# A minibinder against ribosome-binding factor A

The binder covered a surface of Bacillota ribosome-binding factor A that ran from β-strands and their adjoining loops to a long helix near the C-terminus. Methionine, tyrosine and aliphatic side chains lined this site, with a threonine among them and charged residues around the rim.

Target sequence: MASVRYDRINEEIKKALSEIVREMKDPRISPMTTIMLVEATNDLKLAKVRVSVYDKDDSVRKETVAQLNRAEGFIARELGRRIDIRRIPTLKFTLDDSIEYSVHISEIINKLQTERAQLDANRNNAEEDKENTQNED

Starting sequence of the 92-residue helical binder: SYIEELKNIFANLVEEAEKREKFSDAQLKFIDDAKEALDLLAEASEEVKKDLLKAVKEIVEKAKKSGDYLHALLEAAHIILEVLEEFEKANQ

Structure prediction before any mutation:
Amino acid sequence: MASVRYDRINEEIKKALSEIVREMKDPRISPMTTIMLVEATNDLKLAKVRVSVYDKDDSVRKETVAQLNRAEGFIARELGRRIDIRRIPTLKFTLDDSIEYSVHISEIINKLQTERAQLDANRNNAEEDKENTQNED
Amino acid sequence: SYIEELKNIFANLVEEAEKREKFSDAQLKFIDDAKEALDLLAEASEEVKKDLLKAVKEIVEKAKKSGDYLHALLEAAHIILEVLEEFEKANQ
């Protein structure tokens, strides 16, 4: 049962951060925020934290990350109370803005919108024909 | 059927995420809304259902590699709800 020490530390930090963020109940932090990746330096002075925010509103995504960074001192103190590590790193939160996710959604949405446009065109033509016939009188 | 397969995969995602992390009340509502959306999407075309299943399967495969099942669950729920929103617009 060999383990990589660095991977375990990053995973422990990730788990603790996920709990801390969820418990903060800060209205400027979206409840649909997940911690994606934690990369702490070997000396534990810094940990880069990538987050995903599942909200359509870009301003909500940006405000979430801004608020996490504003609250860094509080979050780092909570981290220190929950896990036993040599040093509590300074946390730097960045938004994970995956293009792959957007492409999948766009493909499905395009198919649905194409189906809608065809149905609307067919219905409007049928309704026009009926109206013209009745109005001829 | 594609919808029954989707429901099974989504339920497995919920189970895997629950083993690892607690859900907030907002997350629970989001998950429940996605479950209801799958019931409603039974009326979507087979092509839409197939494409949705493909997208969710890719999310699951990423979760198996990363171990991040909460992220996968929320991503899948988000996609399901967006697809339902567009399906409802297309059908009124």

All structures and outcomes were computed, and no binding was measured. Each design was made from the working design, the best up to that point, and compared with it.

## Design 1

As a result of p.Ala26Ile/p.Leu70His/p.Leu74Ile/p.Phe87Val, predicted affinity decreased. The original side chains had rested against target Pro31, Thr34, Tyr54 and Leu112, respectively. Reshaping them together may have spoiled the fit, but the variant could not be placed reliably.

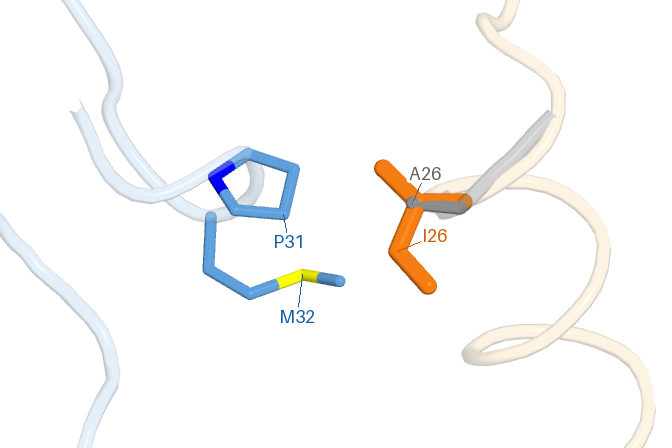
The p.Ala26Ile swap, overlaid on the earlier pose, with the old side chain gray, the new one orange, and target Pro31 and Met32 blue. Throughout, dashed lines are the polar contacts of just the one model drawn; the discussion ignores those that don't recur across predictions.

## Design 2

Relative to the working design, p.Glu21Lys/p.Gln27Ser/p.Leu74Lys/p.Phe87Leu was predicted to be detrimental to binding. Binder Gln27 had hydrogen-bonded to the backbone of target Pro31, and binder Leu74 had lain against target Tyr54. Serine shortened the reach and lysine charged a nonpolar contact, both plausible costs, although the pose was uncertain.

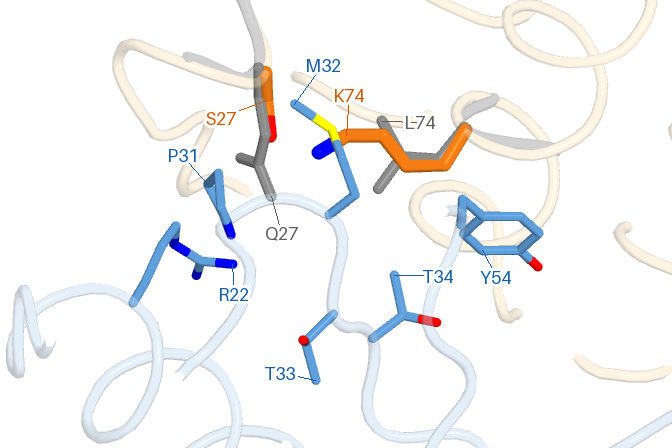
The p.Leu74Lys/p.Gln27Ser swaps, overlaid on the earlier pose, with target Pro31, Met32, Thr34 and Tyr54.

## Design 3

The modelled effect of p.Leu74Ser/p.Glu85Tyr was a probable impairment. The swaps removed a leucine from beside target Tyr54 and the carboxylate paired with target Lys56. No dependable structure showed whether anything replaced those contacts.

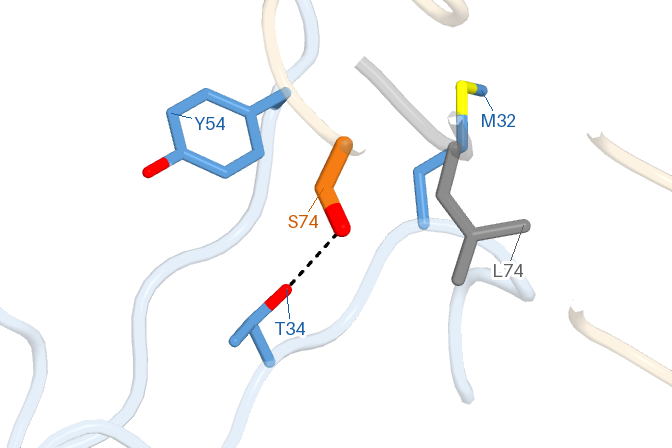
The p.Leu74Ser swap with target Met32, Thr34 and Tyr54.

## Design 4

Once p.Gln27Lys/p.Glu82His was made, the predicted interaction was undermined. Binder Glu82 had only grazed target Lys56 and Ile109, so losing the amide bonded to target Pro31 may have mattered more. The unresolved pose left this open.

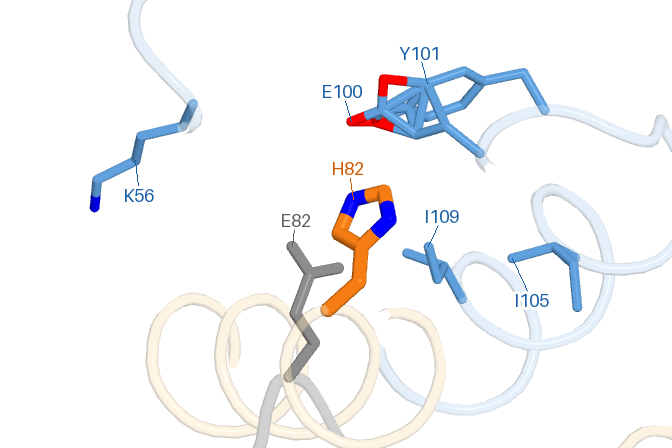
The p.Glu82His swap with target Lys56, Ile105 and Ile109.

## Design 5

The p.Ser24Gly/p.Gln27Asn/p.Glu82Arg/p.Glu85Gln variant was expected to bind worse. It gave up the acid bridging to target Lys56 and added a positive charge nearby. Repulsion was conceivable, but no trustworthy complex emerged.

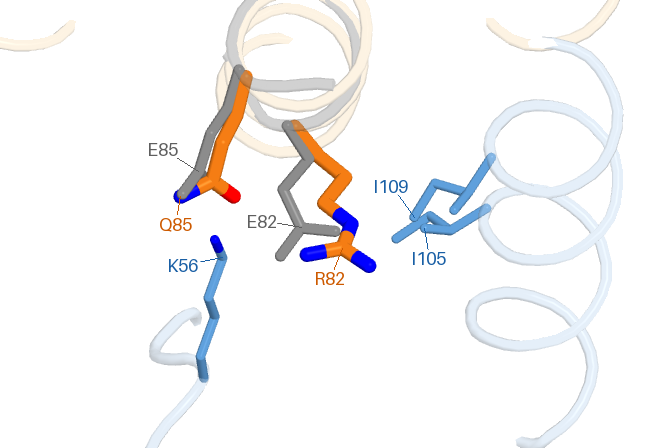
The p.Glu82Arg/p.Glu85Gln swaps, overlaid on the earlier pose, with target Lys56, Ile105 and Ile109.

## Design 6

Following p.Glu58Tyr/p.Leu70Val/p.Glu75Ile/p.Glu86Met, computed affinity fell. Binder Glu58 had hydrogen-bonded to target His104, while the others had touched target Thr34, Tyr54, Ile109 and Leu112. A more hydrophobic face apparently did not suffice, though its contacts remained undetermined.

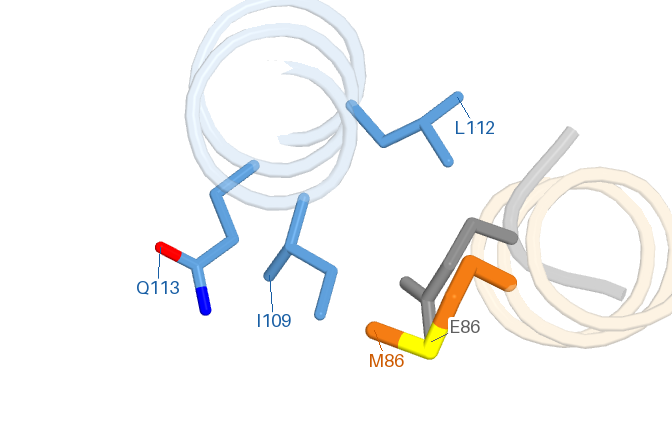
The p.Glu86Met swap with target Ile109, Leu112 and Gln113.

## Design 7

The swaps p.Ser24Thr/p.Glu47Gln/p.His71Phe/p.Leu74Asn were, by prediction, likely to harm binding. Phenylalanine could not reproduce binder His71's hydrogen bond to target Tyr54, nor glutamine binder Glu47's salt bridge to target Lys111. Either loss may have contributed, but the new arrangement was unclear.

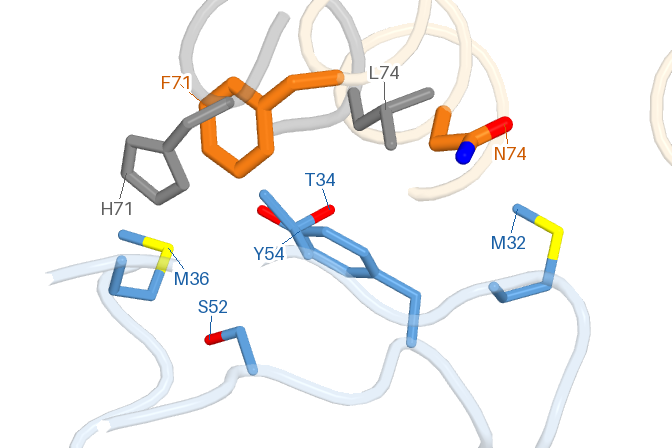
The p.His71Phe/p.Leu74Asn swaps with target Thr34, Met36 and Tyr54.

## Design 8

For p.Leu74Ser/p.Glu85Ile, the prediction was a probable wash. The binder adopted a different pose, in which its Ser74 touched target Met32 and hydrogen-bonded to target Thr34. Its Ile85 met target Tyr101, Ile105 and Ile108, perhaps offsetting the lost leucine packing and salt bridge. The starting sequence remained the working design.

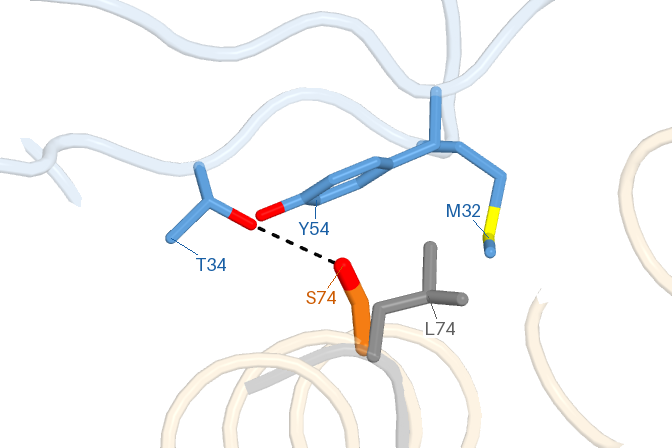
The p.Leu74Ser swap with target Met32, Thr34 and Tyr54, the old binder overlaid on the new pose.

## Design 9

With p.His71Asp/p.Glu75Gln in place, the predicted interaction was greatly strengthened. Binder Asp71 kept histidine's contacts with target Met36 and Tyr54, including the hydrogen bond to the tyrosine, and added packing and a hydrogen bond to target Thr34. A compact carboxylate can accept bonds from both hydroxyls, which probably suited this spot. Binder Gln75 stayed against target Tyr54 and also reached Tyr101. The swaps' contributions were not separated, and both entered the working design.

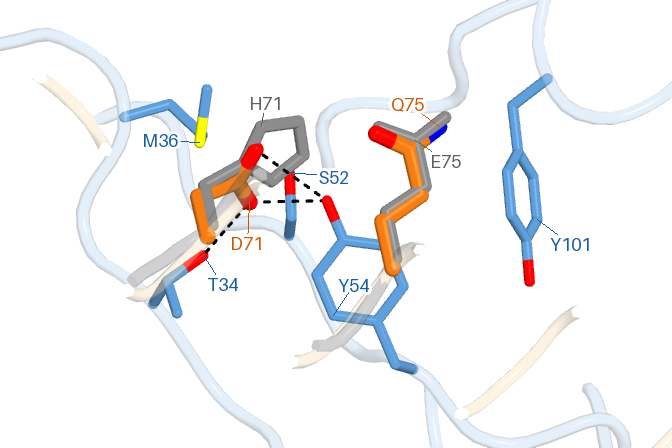
The p.His71Asp/p.Glu75Gln swaps with target Thr34, Met36, Tyr54 and Tyr101.

## Design 10

For the p.Gln27Asn/p.Val48Leu/p.Leu52Ala/p.Glu82Gln variant, the modelled interface bound far worse. Binder Val48 and Leu52 had fitted against Leu112 and Ile108 of the target helix. Enlarging one and trimming the other may have disrupted that fit, although no credible pose was obtained.

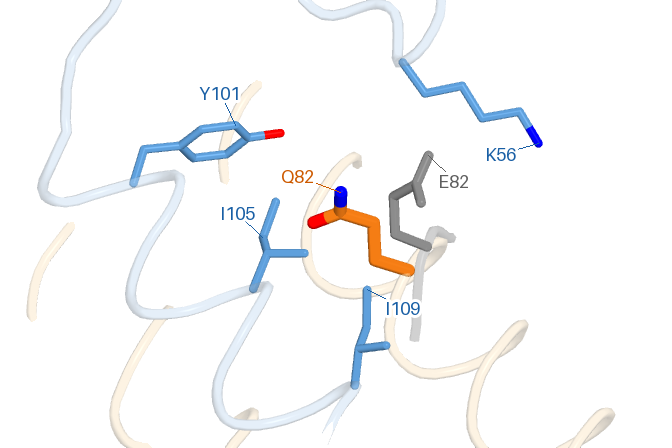
The p.Glu82Gln swap, overlaid on the earlier pose, with target Lys56, Ile105 and Ile109.

## Design 11

As a result of p.Lys22Arg/p.Ala26Tyr, predicted affinity dropped sharply. Binder Tyr26 extended alanine's contact with target Pro31 to Met32. Elsewhere, however, binder Glu58 lost its hydrogen bond to target His104, and binder Lys62 its salt bridge to target Glu100. The bulky ring may have shifted the binder.

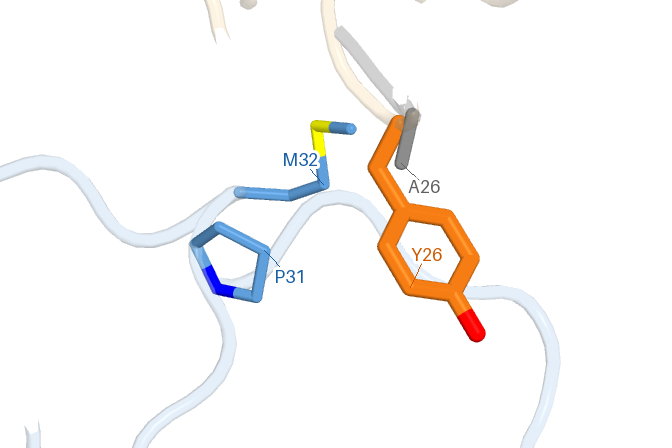
The p.Ala26Tyr swap with target Pro31 and Met32, the old binder overlaid on the new pose.

## Design 12

Against the working design, p.Gln27Leu/p.Phe30Leu/p.Asp71Asn/p.Ala90Val was expected to be highly detrimental to binding. Binder Asn71 still touched target Thr34 but formed neither of aspartate's hydrogen bonds, and binder Leu27 lost the bond to target Pro31. Similar size alone seemed insufficient at binder position 71.

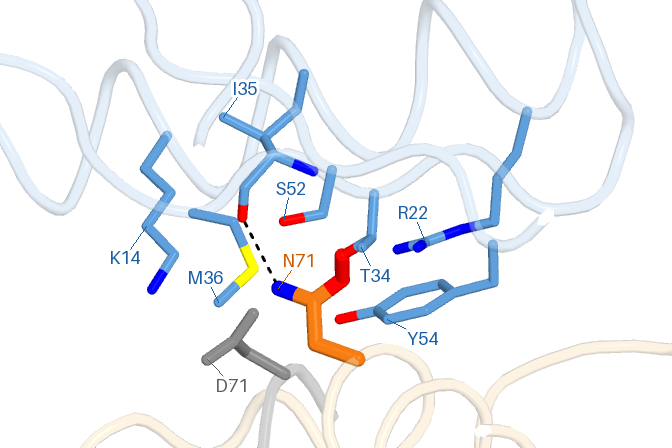
The p.Asp71Asn swap with target Thr34, Met36 and Tyr54.

## Design 13

The computed effect of p.Asp71Glu/p.Glu82Asn/p.Glu85Thr/p.Glu86Lys was a probable large impairment. The swaps lengthened the acid facing target Thr34 and Tyr54 and stripped negative charge from around target Lys56. Without a reliable pose, both remained only possible causes.

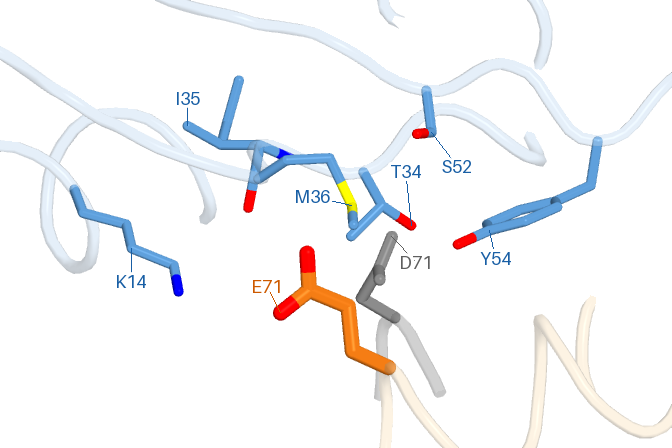
The p.Asp71Glu swap with target Thr34, Met36 and Tyr54.

## Design 14

Once p.Lys22Gln/p.Ser24Ile/p.Phe30Ile/p.Gln92Gly was introduced, the modelled interaction weakened. Binder Ile24 settled against target Arg22 and Pro31, which serine had only brushed, and binder Ile30 retained target Met32 while adding Pro31. These gains did not explain the outcome.

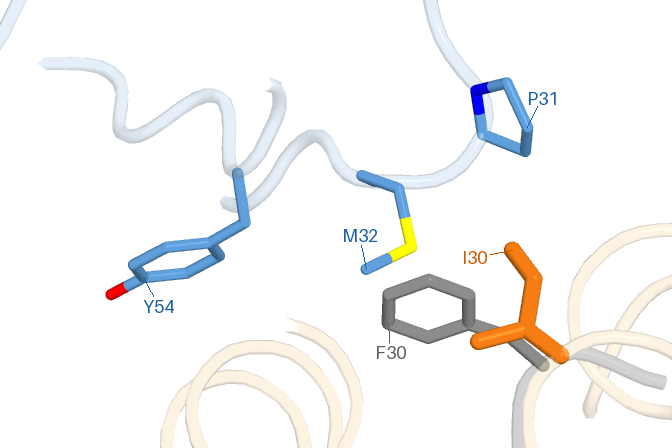
The p.Phe30Ile swap with target Pro31, Met32 and Tyr54.

## Design 15

The p.Asn8Glu/p.Glu21Asp/p.Phe30Lys/p.His78Phe variant was predicted to bind better. Binder Phe78 occupied histidine's place against target Tyr54, Asp55, Lys56 and Tyr101, where a less polar ring may have suited the tyrosines. Binder Lys30 kept the contact with target Met32, presumably through its methylenes, and binder Gln27 gained packing against target Pro31. The other swapped residues made no persistent contact. All four swaps were carried forward.

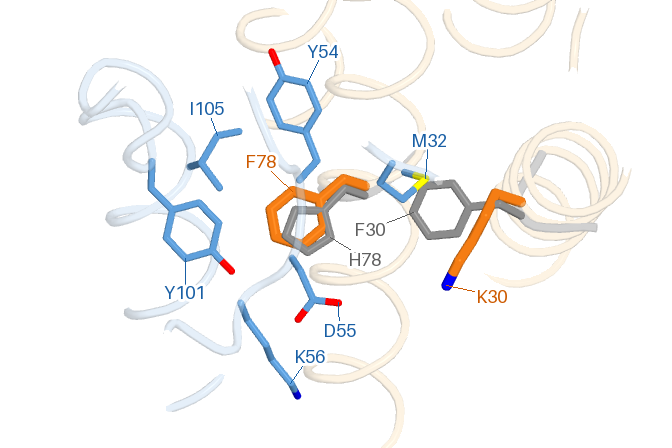
The p.His78Phe/p.Phe30Lys swaps with target Met32, Tyr54, Lys56 and Tyr101.

## Design 16

Following p.Leu40Lys/p.Asp51Ser/p.Asp68Met/p.Glu85Val, computed affinity increased. Binder Met68 exchanged a salt bridge with target Lys14 for packing against target Met36, and binder Ser51 touched target Lys111 without the former charge pair. Binder Lys40 and Val85 made no lasting contact, so the bridge to target Lys56 also went. Exposed salt bridges often yield little, and new packing, including binder Ile79 against target Tyr101 and His104, may have outweighed them. This became the working design.

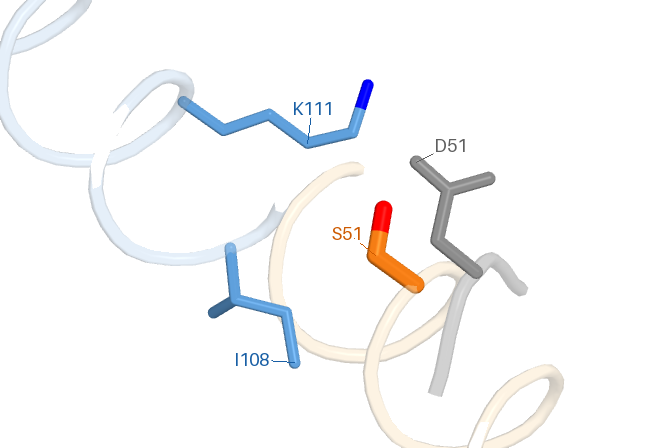
The p.Asp51Ser swap with target Ile108 and Lys111.

## Design 17

The swaps p.Val48Thr/p.Ser51Asp/p.Met68Asp/p.Asp71His were predicted to be strongly detrimental to binding. Salt bridges to target Lys111 and Lys14 returned, but binder His71 lacked aspartate's bond to target Thr34, and binder Asp68 lacked methionine's contact with target Met36. The restored charge pairs apparently could not compensate.

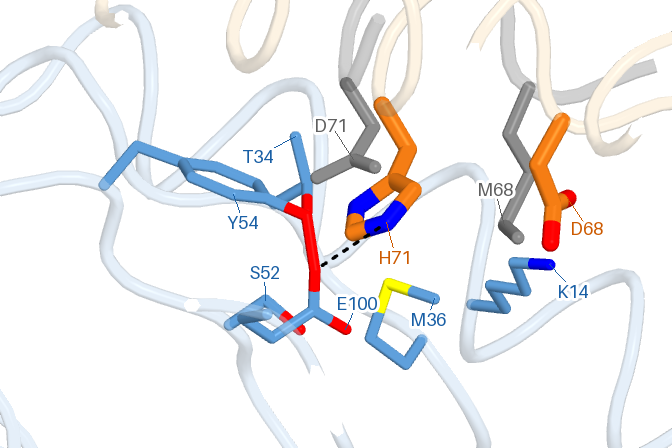
The p.Asp71His/p.Met68Asp swaps with target Lys14, Thr34, Met36 and Tyr54.

## Design 18

For p.Ser45Ala/p.Met68Glu/p.Asp71Glu/p.Phe87Asp, the prediction was a probable severe impairment. Binder Glu71 kept the charge but lost both hydrogen bonds, suggesting that length mattered. Binder Glu68 approached the like-charged target Glu11, while binder Ala45 and Asp87 relinquished target Glu115 and Leu112, respectively.

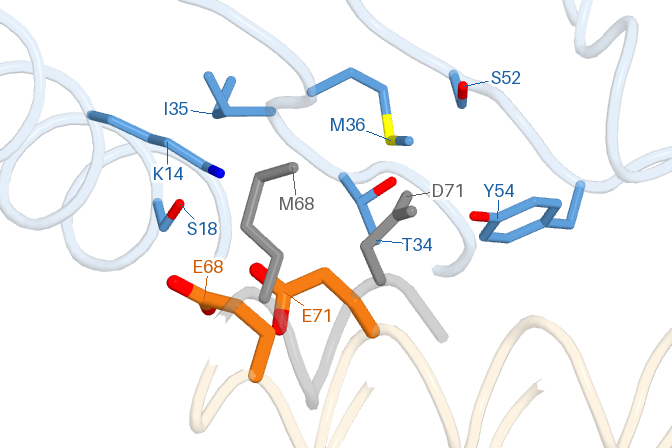
The p.Asp71Glu/p.Met68Glu swaps with target Lys14, Thr34, Met36 and Tyr54.

## The resulting binder

Design 16 was the best overall, combining the swaps of designs 9, 15 and 16. Its interface was modelled with confidence, and it was predicted to bind far better than the start.

Final sequence: SYIEELKEIFANLVEEAEKRDKFSDAQLKKIDDAKEALDKLAEASEEVKKSLLKAVKEIVEKAKKSGMYLDALLQAAFIILEVLVEFEKANQ

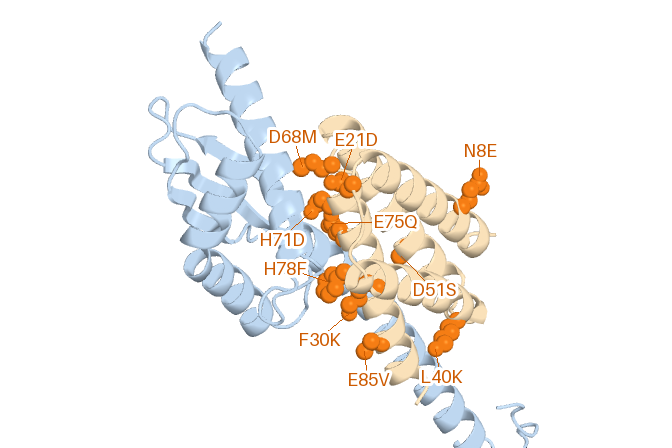
The final complex, with the target pale blue, the binder pale orange, and side chains differing from the start as orange spheres.

## What the target wanted

The predictions favored an interface centered on the binder's fourth helix. There, a short acid, Asp71, linked target Thr34 and Tyr54, while neutral Gln75 and aromatic Phe78 lay against target Tyr54 and Tyr101. Nonpolar binder residues flanked this center: Met68, Leu70 and Leu74 on the strands and loops, and Val48, Leu52, Ile79, Val83 and Phe87 along the target helix. At the edges, the binder's small Ala26 and hydrogen-bonding Gln27 met target Pro31, and its Glu58 and Lys62 paired with target His104 and Glu100.

The predictions disfavored designs that replaced binder Asp71 with asparagine, glutamate or histidine, enlarged Ala26, replaced Gln27 or shrank Phe87. Salt bridges to target Lys14, Lys56 and Lys111 appeared dispensable in the final setting. Because every design combined swaps, each preference at a single position remained an inference.